# Mutating a minibinder against a DUF3718 domain-containing protein

The target was a DUF3718 domain-containing protein from Colwelliaceae.

Target sequence: MKVTYYIVFFVFTYTLLPTPSYAFNISKNICEYIAADDKKRLRKLLKQNRLKLRKLFTHISCNADNMLIFAAKRKTNKVGELLVKKLPKEVLKEHLAETESLSPEIATLIKERIK

Starting binder: MKEILLEAIRAIMDFLYDDNEDDNEEKFYRTLLEKFENIEEFIEQFAEEFRSDEDLEEYERIFNNFKRAEDSDDRQDAIDQMADLLEFVEEVLQ

Co-folded model of the target and the binder:
Amino acid sequence: MKVTYYIVFFVFTYTLLPTPSYAFNISKNICEYIAADDKKRLRKLLKQNRLKLRKLFTHISCNADNMLIFAAKRKTNKVGELLVKKLPKEVLKEHLAETESLSPEIATLIKERIK
Amino acid sequence: MKEILLEAIRAIMDFLYDDNEDDNEEKFYRTLLEKFENIEEFIEQFAEEFRSDEDLEEYERIFNNFKRAEDSDDRQDAIDQMADLLEFVEEVLQ
Repeated sequence: MKVTYYIVFFVFTYTLLPTPSYAFNISKNICEYIAADDKKRLRKLLKQNRLKLRKLFTHISCNADNMLIFAAKRKTNKVGELLVKKLPKEVLKEHLAETESLSPEIATLIKERIK
Repeated sequence: MKEILLEAIRAIMDFLYDDNEDDNEEKFYRTLLEKFENIEEFIEQFAEEFRSDEDLEEYERIFNNFKRAEDSDDRQDAIDQMADLLEFVEEVLQ
């Protein structure tokens, strides 16, 4: 009786672990497309789900980096250009110095946008 | 007409999220300008029939911001605001 209760209790506790969310799956796909510099698949995913990079930016992390810094670290210039076109100027200004140390190409695009 | 506006909104949303912008940004924005002008009278009917003058005023404000936008940030802000409004109208009309 007591052993059965403990087994049921541990099994019940184990099954309460959180499951991955829709936001986690979207984040994984977005990060993969940024890493691959796959602008076409990224835009297709955004279109199919009616997602906006501007709204997603604060919710998506790629290896603990935001999307802009992640693209700069990987020097993915096609996706980097898309990010610079879509993100708010305040976000671009905030990250310009770090971006410049990582990707001069993306930093140049930021400087042209915020002039 | 409810169905005409709904179909026009869906076509705009498909165009808006298309990757045409990267090919020719100015043509993309000029085409959006025409699409927003073309649905304006239907938005007027929607506001009168289902909602209030506030919905029409909001559409006109966002559309004026889009027409006046000269830099890419203001253009993207207006596009995002219009997309949100049109998604709301689409939801009501469905």

Every structure and binding outcome described here was computed, and none was measured.

## Round 1: Y17W + E90W

Y17, in the binder's first helix, lay against target K47, R50 and K52, while E90, in the fourth helix, formed a salt bridge with R50. With tryptophan at both positions, predicted affinity was far lower than for the starting design, and no reliable binding pose emerged. The bulky rings may have crowded R50, and a complementary charge was gone, but neither mutation could be blamed individually.

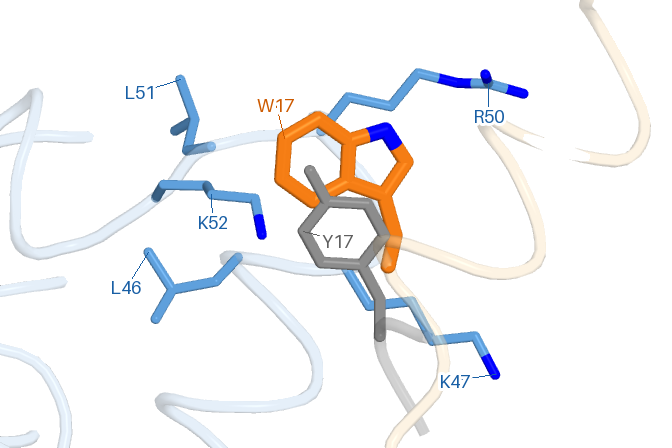
Y17W beside target L46, K47, R50, L51 and K52, with the old side chain in gray, the new one in orange and target residues in blue. Dashes in these pictures mark polar contacts in a single prediction; the text follows the consensus of the predictions, so the two can differ.

## Round 2: D18I + E21D

Binder D18, in the first helix, only grazed target K47, and E21, in the following loop, paired with target K86. The double mutant scored far below the parent and could not be placed with confidence. Isoleucine removed a charge near a lysine and aspartate shortened the reach toward K86, so either could have been responsible.

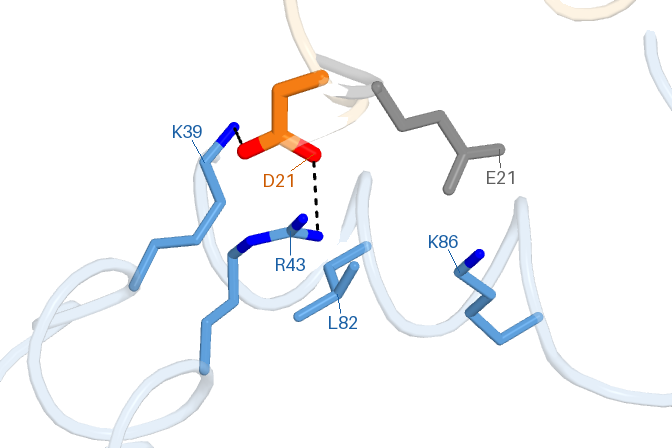
E21D with target K39, R43, L82 and K86.

## Round 3: M13I

M13, in the binder's first helix, rested against target R50. The isoleucine variant was predicted to bind more tightly and became the parent. I13 kept that contact, and the backbone of binder D19 gained a hydrogen bond to target R43. A shorter, less flexible side chain may have offered a steadier surface for the arginine's aliphatic stem.

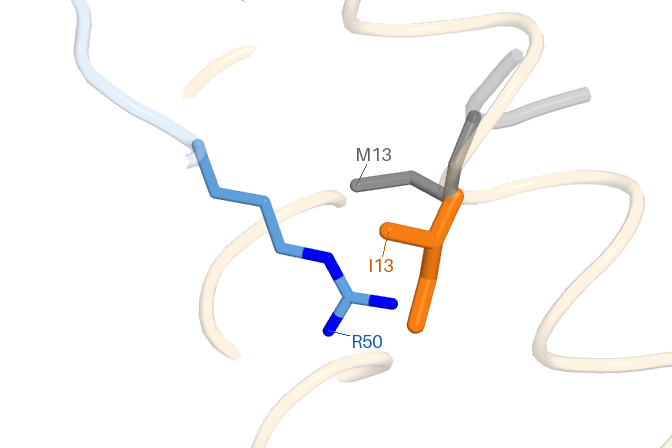
M13I next to target R50.

## Round 4: S72D

S72, at the start of the binder's fourth helix, hydrogen-bonded to target R113. Predicted affinity increased with aspartate, and S72D was carried forward alongside M13I. D72 formed salt bridges with both K89 and R113 of the target. That charge pairing apparently outweighed losses in the binder's loop, where E21 let go of target K86, and D22 of target K39 and R43.

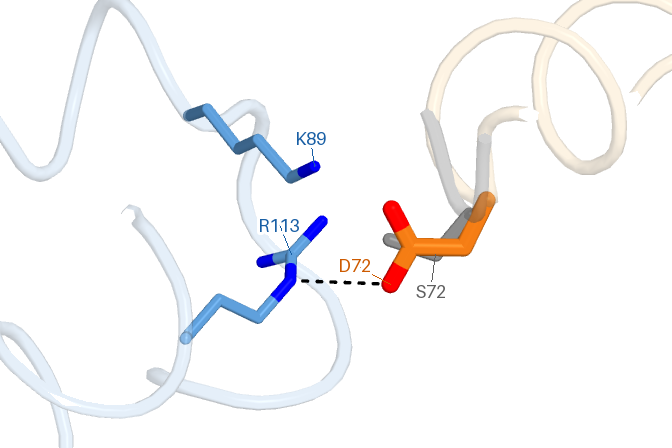
S72D with target K89 and R113.

## Round 5: D18Y

In the current parent, binder D18 leaned on target K47 and formed a salt bridge with it. Tyrosine made the modelled interface deteriorate sharply, leaving no trustworthy pose. Together with the D18I pair in round 2, this suggested that the position needed a small acidic residue and was poorly served by a larger neutral one.

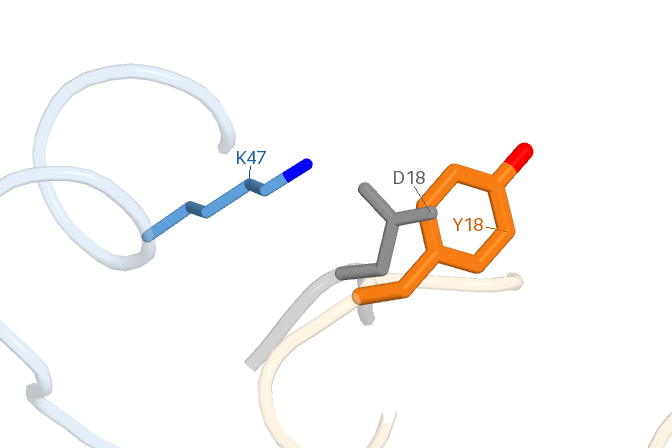
D18Y near target K47, with the variant superimposed on the parent's pose.

## Round 6: N20Q + D73L

Binder loop residue N20 brushed target R43 and K86. D73, in the fourth helix, formed salt bridges with target R54 and R113, sat against P88 and K89, and hydrogen-bonded to the K89 backbone.

The pair was predicted to bind much more weakly. Q20 still skimmed R43, but L73 had no stable partner, and neighbouring D72 lost its salt bridges. Binder D74 picked up target R113 and binder Q76 reached K85 and K86, without making up the difference. D73L was the likelier cause, since leucine cannot sustain that polar network, though it was not tested alone.

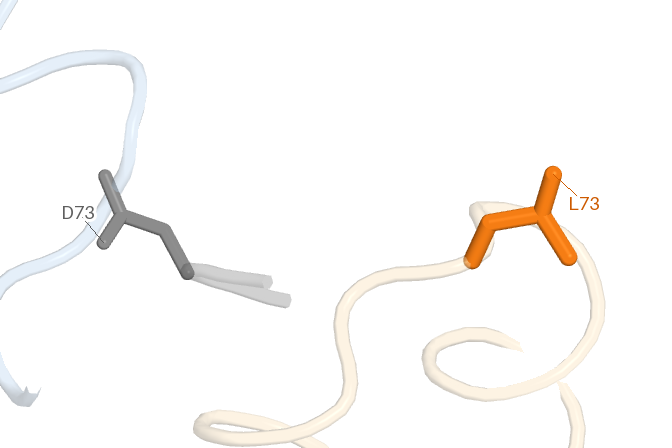
D73L, with the parent overlaid on the new pose and no target residue near enough to draw.

## Round 7: D14R

D14, in the binder's first helix, made only glancing contact with target K47 and R50. Predicted affinity decreased steeply with arginine, and the pose became uncertain. The likely reason was repulsion between the new positive charge and those basic residues, which would let even a peripheral position matter.

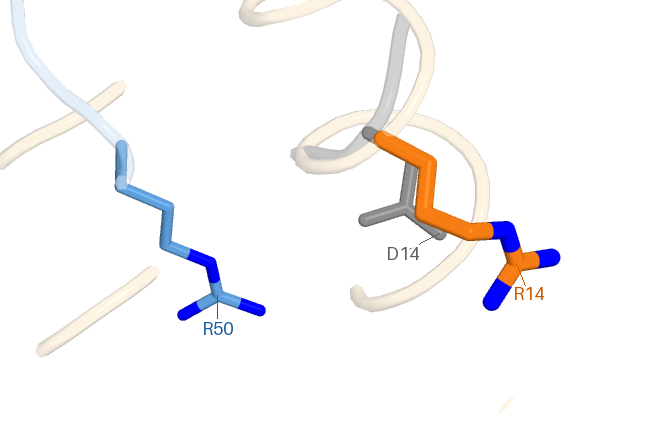
D14R near target R50, with the variant placed in the parent's pose.

## Round 8: E90L

Binder E90 still held its salt bridge with target R50. The leucine variant scored well below the parent. L90 made no lasting contact, and although binder D14 took over the pairing with R50, that did not compensate. As with the tryptophan in round 1, a hydrophobic side chain seemed a poor replacement for this acid.

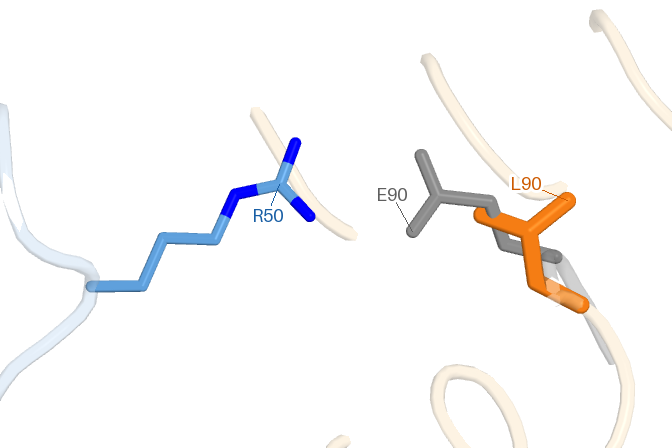
E90L beside target R50.

## Round 9: D77G

D77, in the binder's fourth helix, formed a salt bridge with target R54. With glycine, predicted affinity was much lower. G77 had no consistent contact and the binder shifted: D72 lost target K89 and R113, and Y17 left target K47, while D80 gained contacts with target R54 and D14 paired with target R50. Glycine removed a polar partner for R54 and may also have loosened the helix.

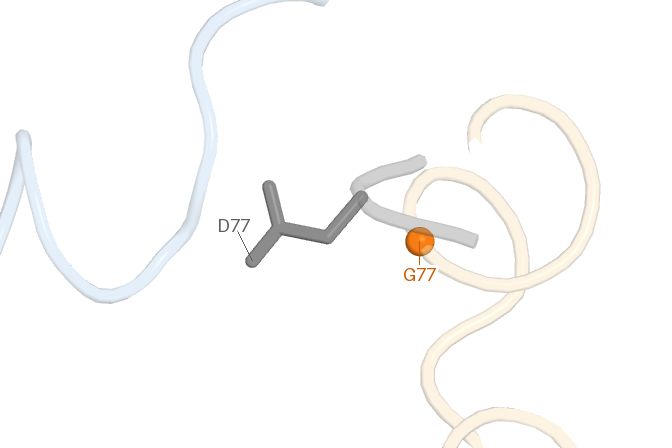
D77G, with the parent superimposed on the new pose and no target residue within drawing range.

## Round 10: D77P

The same binder aspartate, still paired with target R54, was changed to proline. The modelled interface deteriorated severely. P77 did not engage the target, binder D73 lost its bridge to R54, and D72 lost its bridge to target K89, though binder D23 came to rest on target K85. Proline offers arginine no polar side chain and probably distorted the helix carrying these acids.

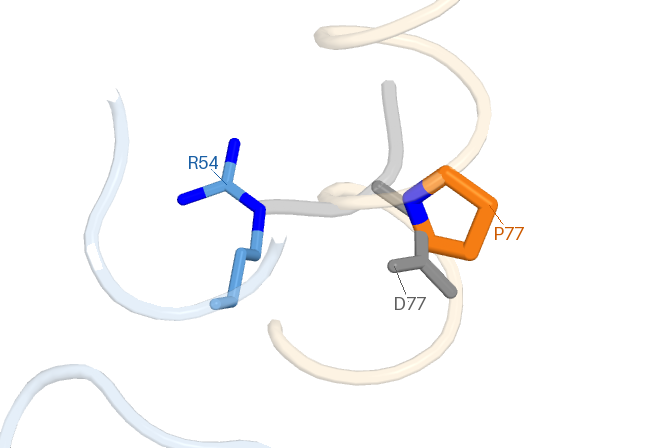
D77P next to target R54.

## Round 11: Y17M + I79V

Binder Y17 now nestled among target K47, R50, L51 and K52, whereas I79, in the fourth helix, only just reached K52. The variant was predicted to bind far more weakly, with no dependable pose. Losing the flat ring among those long side chains was a plausible cause, but valine might also have disturbed the binder's own packing.

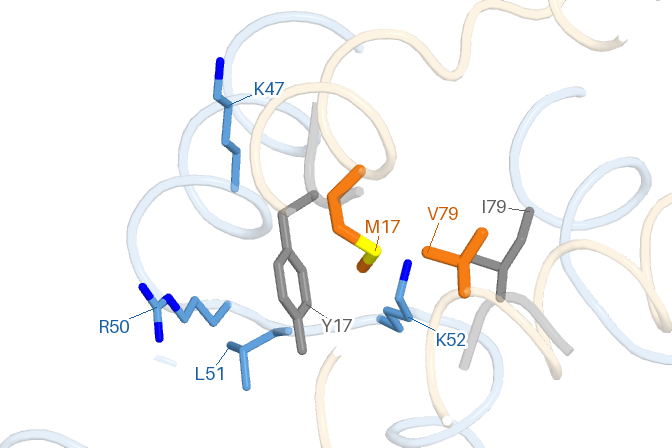
Y17M + I79V with target K47, R50, L51 and K52, the variant overlaid on the parent's pose.

## Round 12: E21D

By this point binder E21 merely brushed target R43. With E21D alone, predicted affinity was essentially unchanged, and the parent was retained. D21 touched R43 just as lightly. This pointed toward D18I as the problem in round 2, although E21 had still been paired with target K86 in that earlier parent.

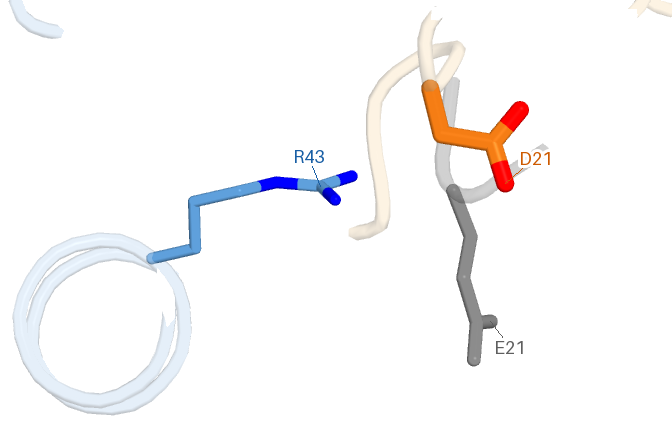
E21D near target R43, with the parent aligned to the new pose.

## Round 13: L16V + D77N

L16, in the binder's first helix, hydrogen-bonded through its backbone to target K52, and D77 was paired with target R54. The modelled interface improved, and both mutations joined the parent.

V16 only grazed K52, while N77 held R54 through a hydrogen bond. Binder D19 gave up a salt bridge with target R43 but settled against K52 and gained a backbone hydrogen bond to target K86. The credit could not be divided between the mutations. Still, position 77 evidently did not require a charge here, and glycine and proline had more likely suffered from lacking a polar side chain or from disrupting the helix.

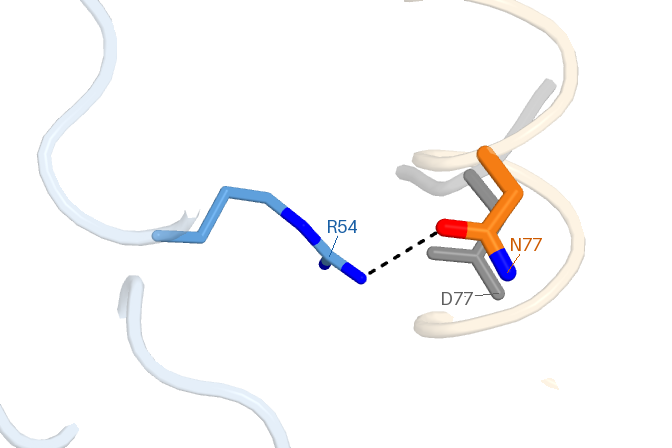
D77N beside target R54.

## Round 14: E87D

E87, in the binder's fourth helix, was in marginal contact with target R50. The aspartate variant scored below the parent and was dropped, even though D87 formed a salt bridge with R50. The contacts did not explain this result, although aspartate's lower helix propensity may have contributed.

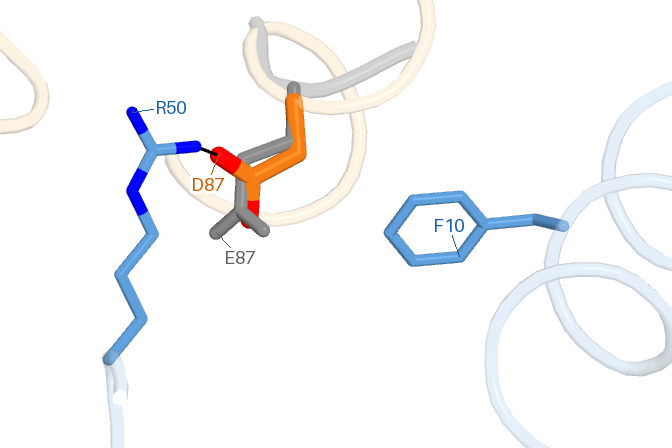
E87D with target F10 and R50, the parent overlaid on the new pose.

## Round 15: Q76L

Q76, in the binder's fourth helix, lay along target R54. The leucine variant scored about level with the parent and was not kept. L76 touched both R54 and target K86, and binder D80 and D84 gained contacts with target K52. Meanwhile, binder D19 lost its packing against K52 and K86 and its backbone hydrogen bond to K86, so the gains and losses seemed to cancel.

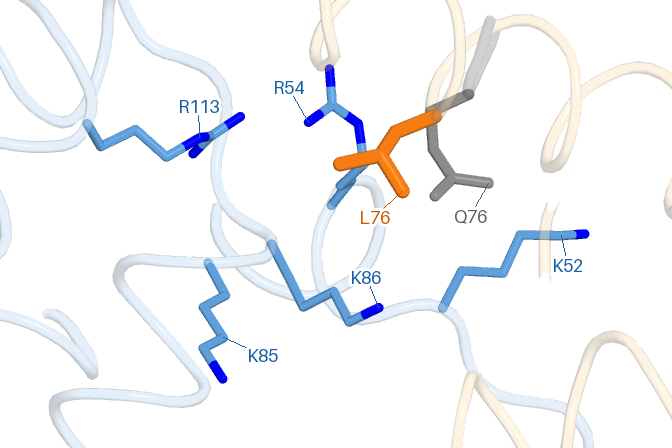
Q76L among target K52, R54, K85, K86 and R113.

## Round 16: D23N + D73T

Binder loop residue D23 formed a salt bridge with target K85, and D73 retained its network with target R54, P88, K89 and R113. Predicted affinity was far lower for this pair, and no convincing pose was found. Each mutation removed a charge facing a basic patch. The result echoed round 6 in implicating D73, but again a second mutation shared the suspicion.

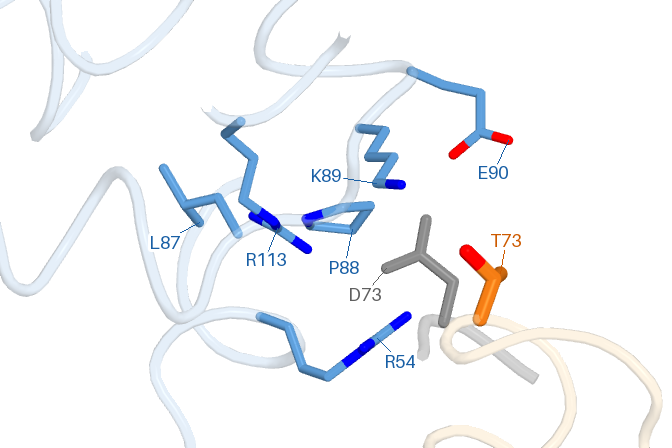
D73T with target R54, L87, P88, K89, E90 and R113.

## Round 17: E21A + E87A

Binder E21 now rested on target R43, and E87 lightly touched target R50. The double alanine variant was predicted to bind more weakly. A21 only skimmed target K86, and A87 remained marginal at R50. Binder N20 gained a hydrogen bond to R43, but D19 came away from target K52 and D23 from target K85. Removing the acids may have reduced the overall attraction and unsettled the loop.

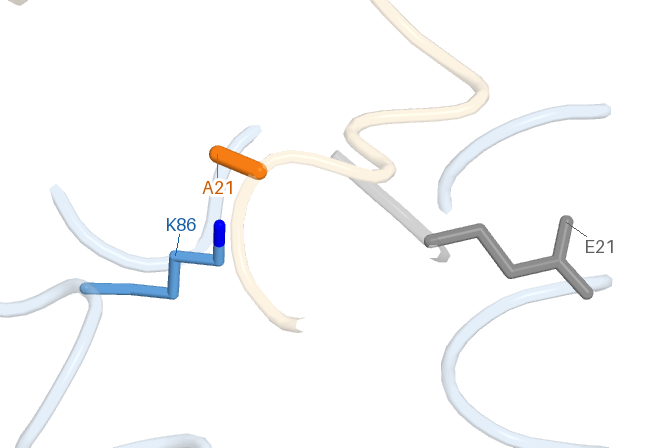
E21A near target K86, with the parent superimposed on the new pose.

## Round 18: E25N + Q81L

Neither E25, in the binder's second helix, nor Q81, in the fourth, had a persistent target contact in the parent. Predicted affinity decreased greatly. The new residues did not engage the target either, yet binder D19 lost its packing on target K52 and its backbone hydrogen bond to K86, and E21 left target R43. An indirect effect on the loop was possible, but the contacts hardly accounted for so large a drop.

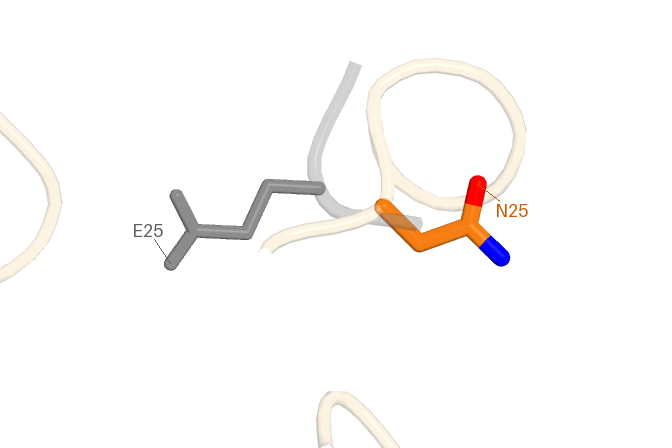
E25N, with no target residue close enough to be shown.

## Round 19: D80E

D80, in the binder's fourth helix, formed salt bridges with target K52 and R54 and lay against K55. Glutamate lowered predicted affinity, so the parent stayed. E80 kept R54 and K55 but no longer paired with K52. Binder Q76 gained a hydrogen bond to the backbone of target K85, while D19 lost contacts with target K52 and K86. The charge was the same, so the extra methylene probably spoiled the fit between K52 and R54.

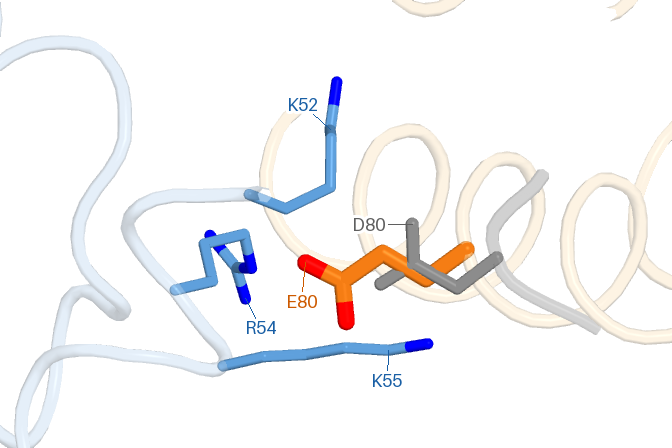
D80E with target K52, R54 and K55.

## The final design and what the target wants

The best design was the one from round 13, carrying M13I + L16V + S72D + D77N. Its predicted affinity was far higher than that of the starting binder, and its interface was modelled with confidence.

Final binder: MKEILLEAIRAIIDFVYDDNEDDNEEKFYRTLLEKFENIEEFIEQFAEEFRSDEDLEEYERIFNNFKRAEDDDDRQNAIDQMADLLEFVEEVLQ

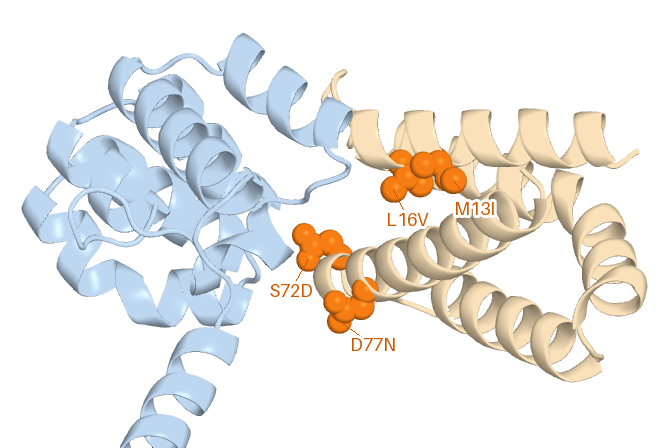
The final complex, with the target in pale blue, the binder in pale orange and side chains that differ from the start as orange spheres.

The predictions favored an acidic binder surface facing the target's many lysines and arginines. At the start of the fourth helix, aspartates at binder positions 71 to 73 engaged target K89, with D72 and D73 also reaching R113. Further along, D73, N77 and D80 held target R54, D84 paired with K55, and E90 with R50. Position 77 accepted a small polar side chain, charged or neutral, while position 80 preferred aspartate to glutamate.

In the first helix, the models favored isoleucine at 13 against target R50 and an aspartate at 18 for target K47. Tyrosine at 17 covered target K47, R50, L51 and K52, and was worth keeping, although its replacements were only tested in pairs. In the loop, D19 and D23 met target K86 and K85. Aspartate at 21 and leucine at 76 made little difference.

The predictions argued against a positive charge at binder position 14, glycine or proline at 77, and neutral replacements for the acids at 18, 90 and probably 73. An added salt bridge did not guarantee higher predicted affinity, and residues with little or no target contact were not always safe to change.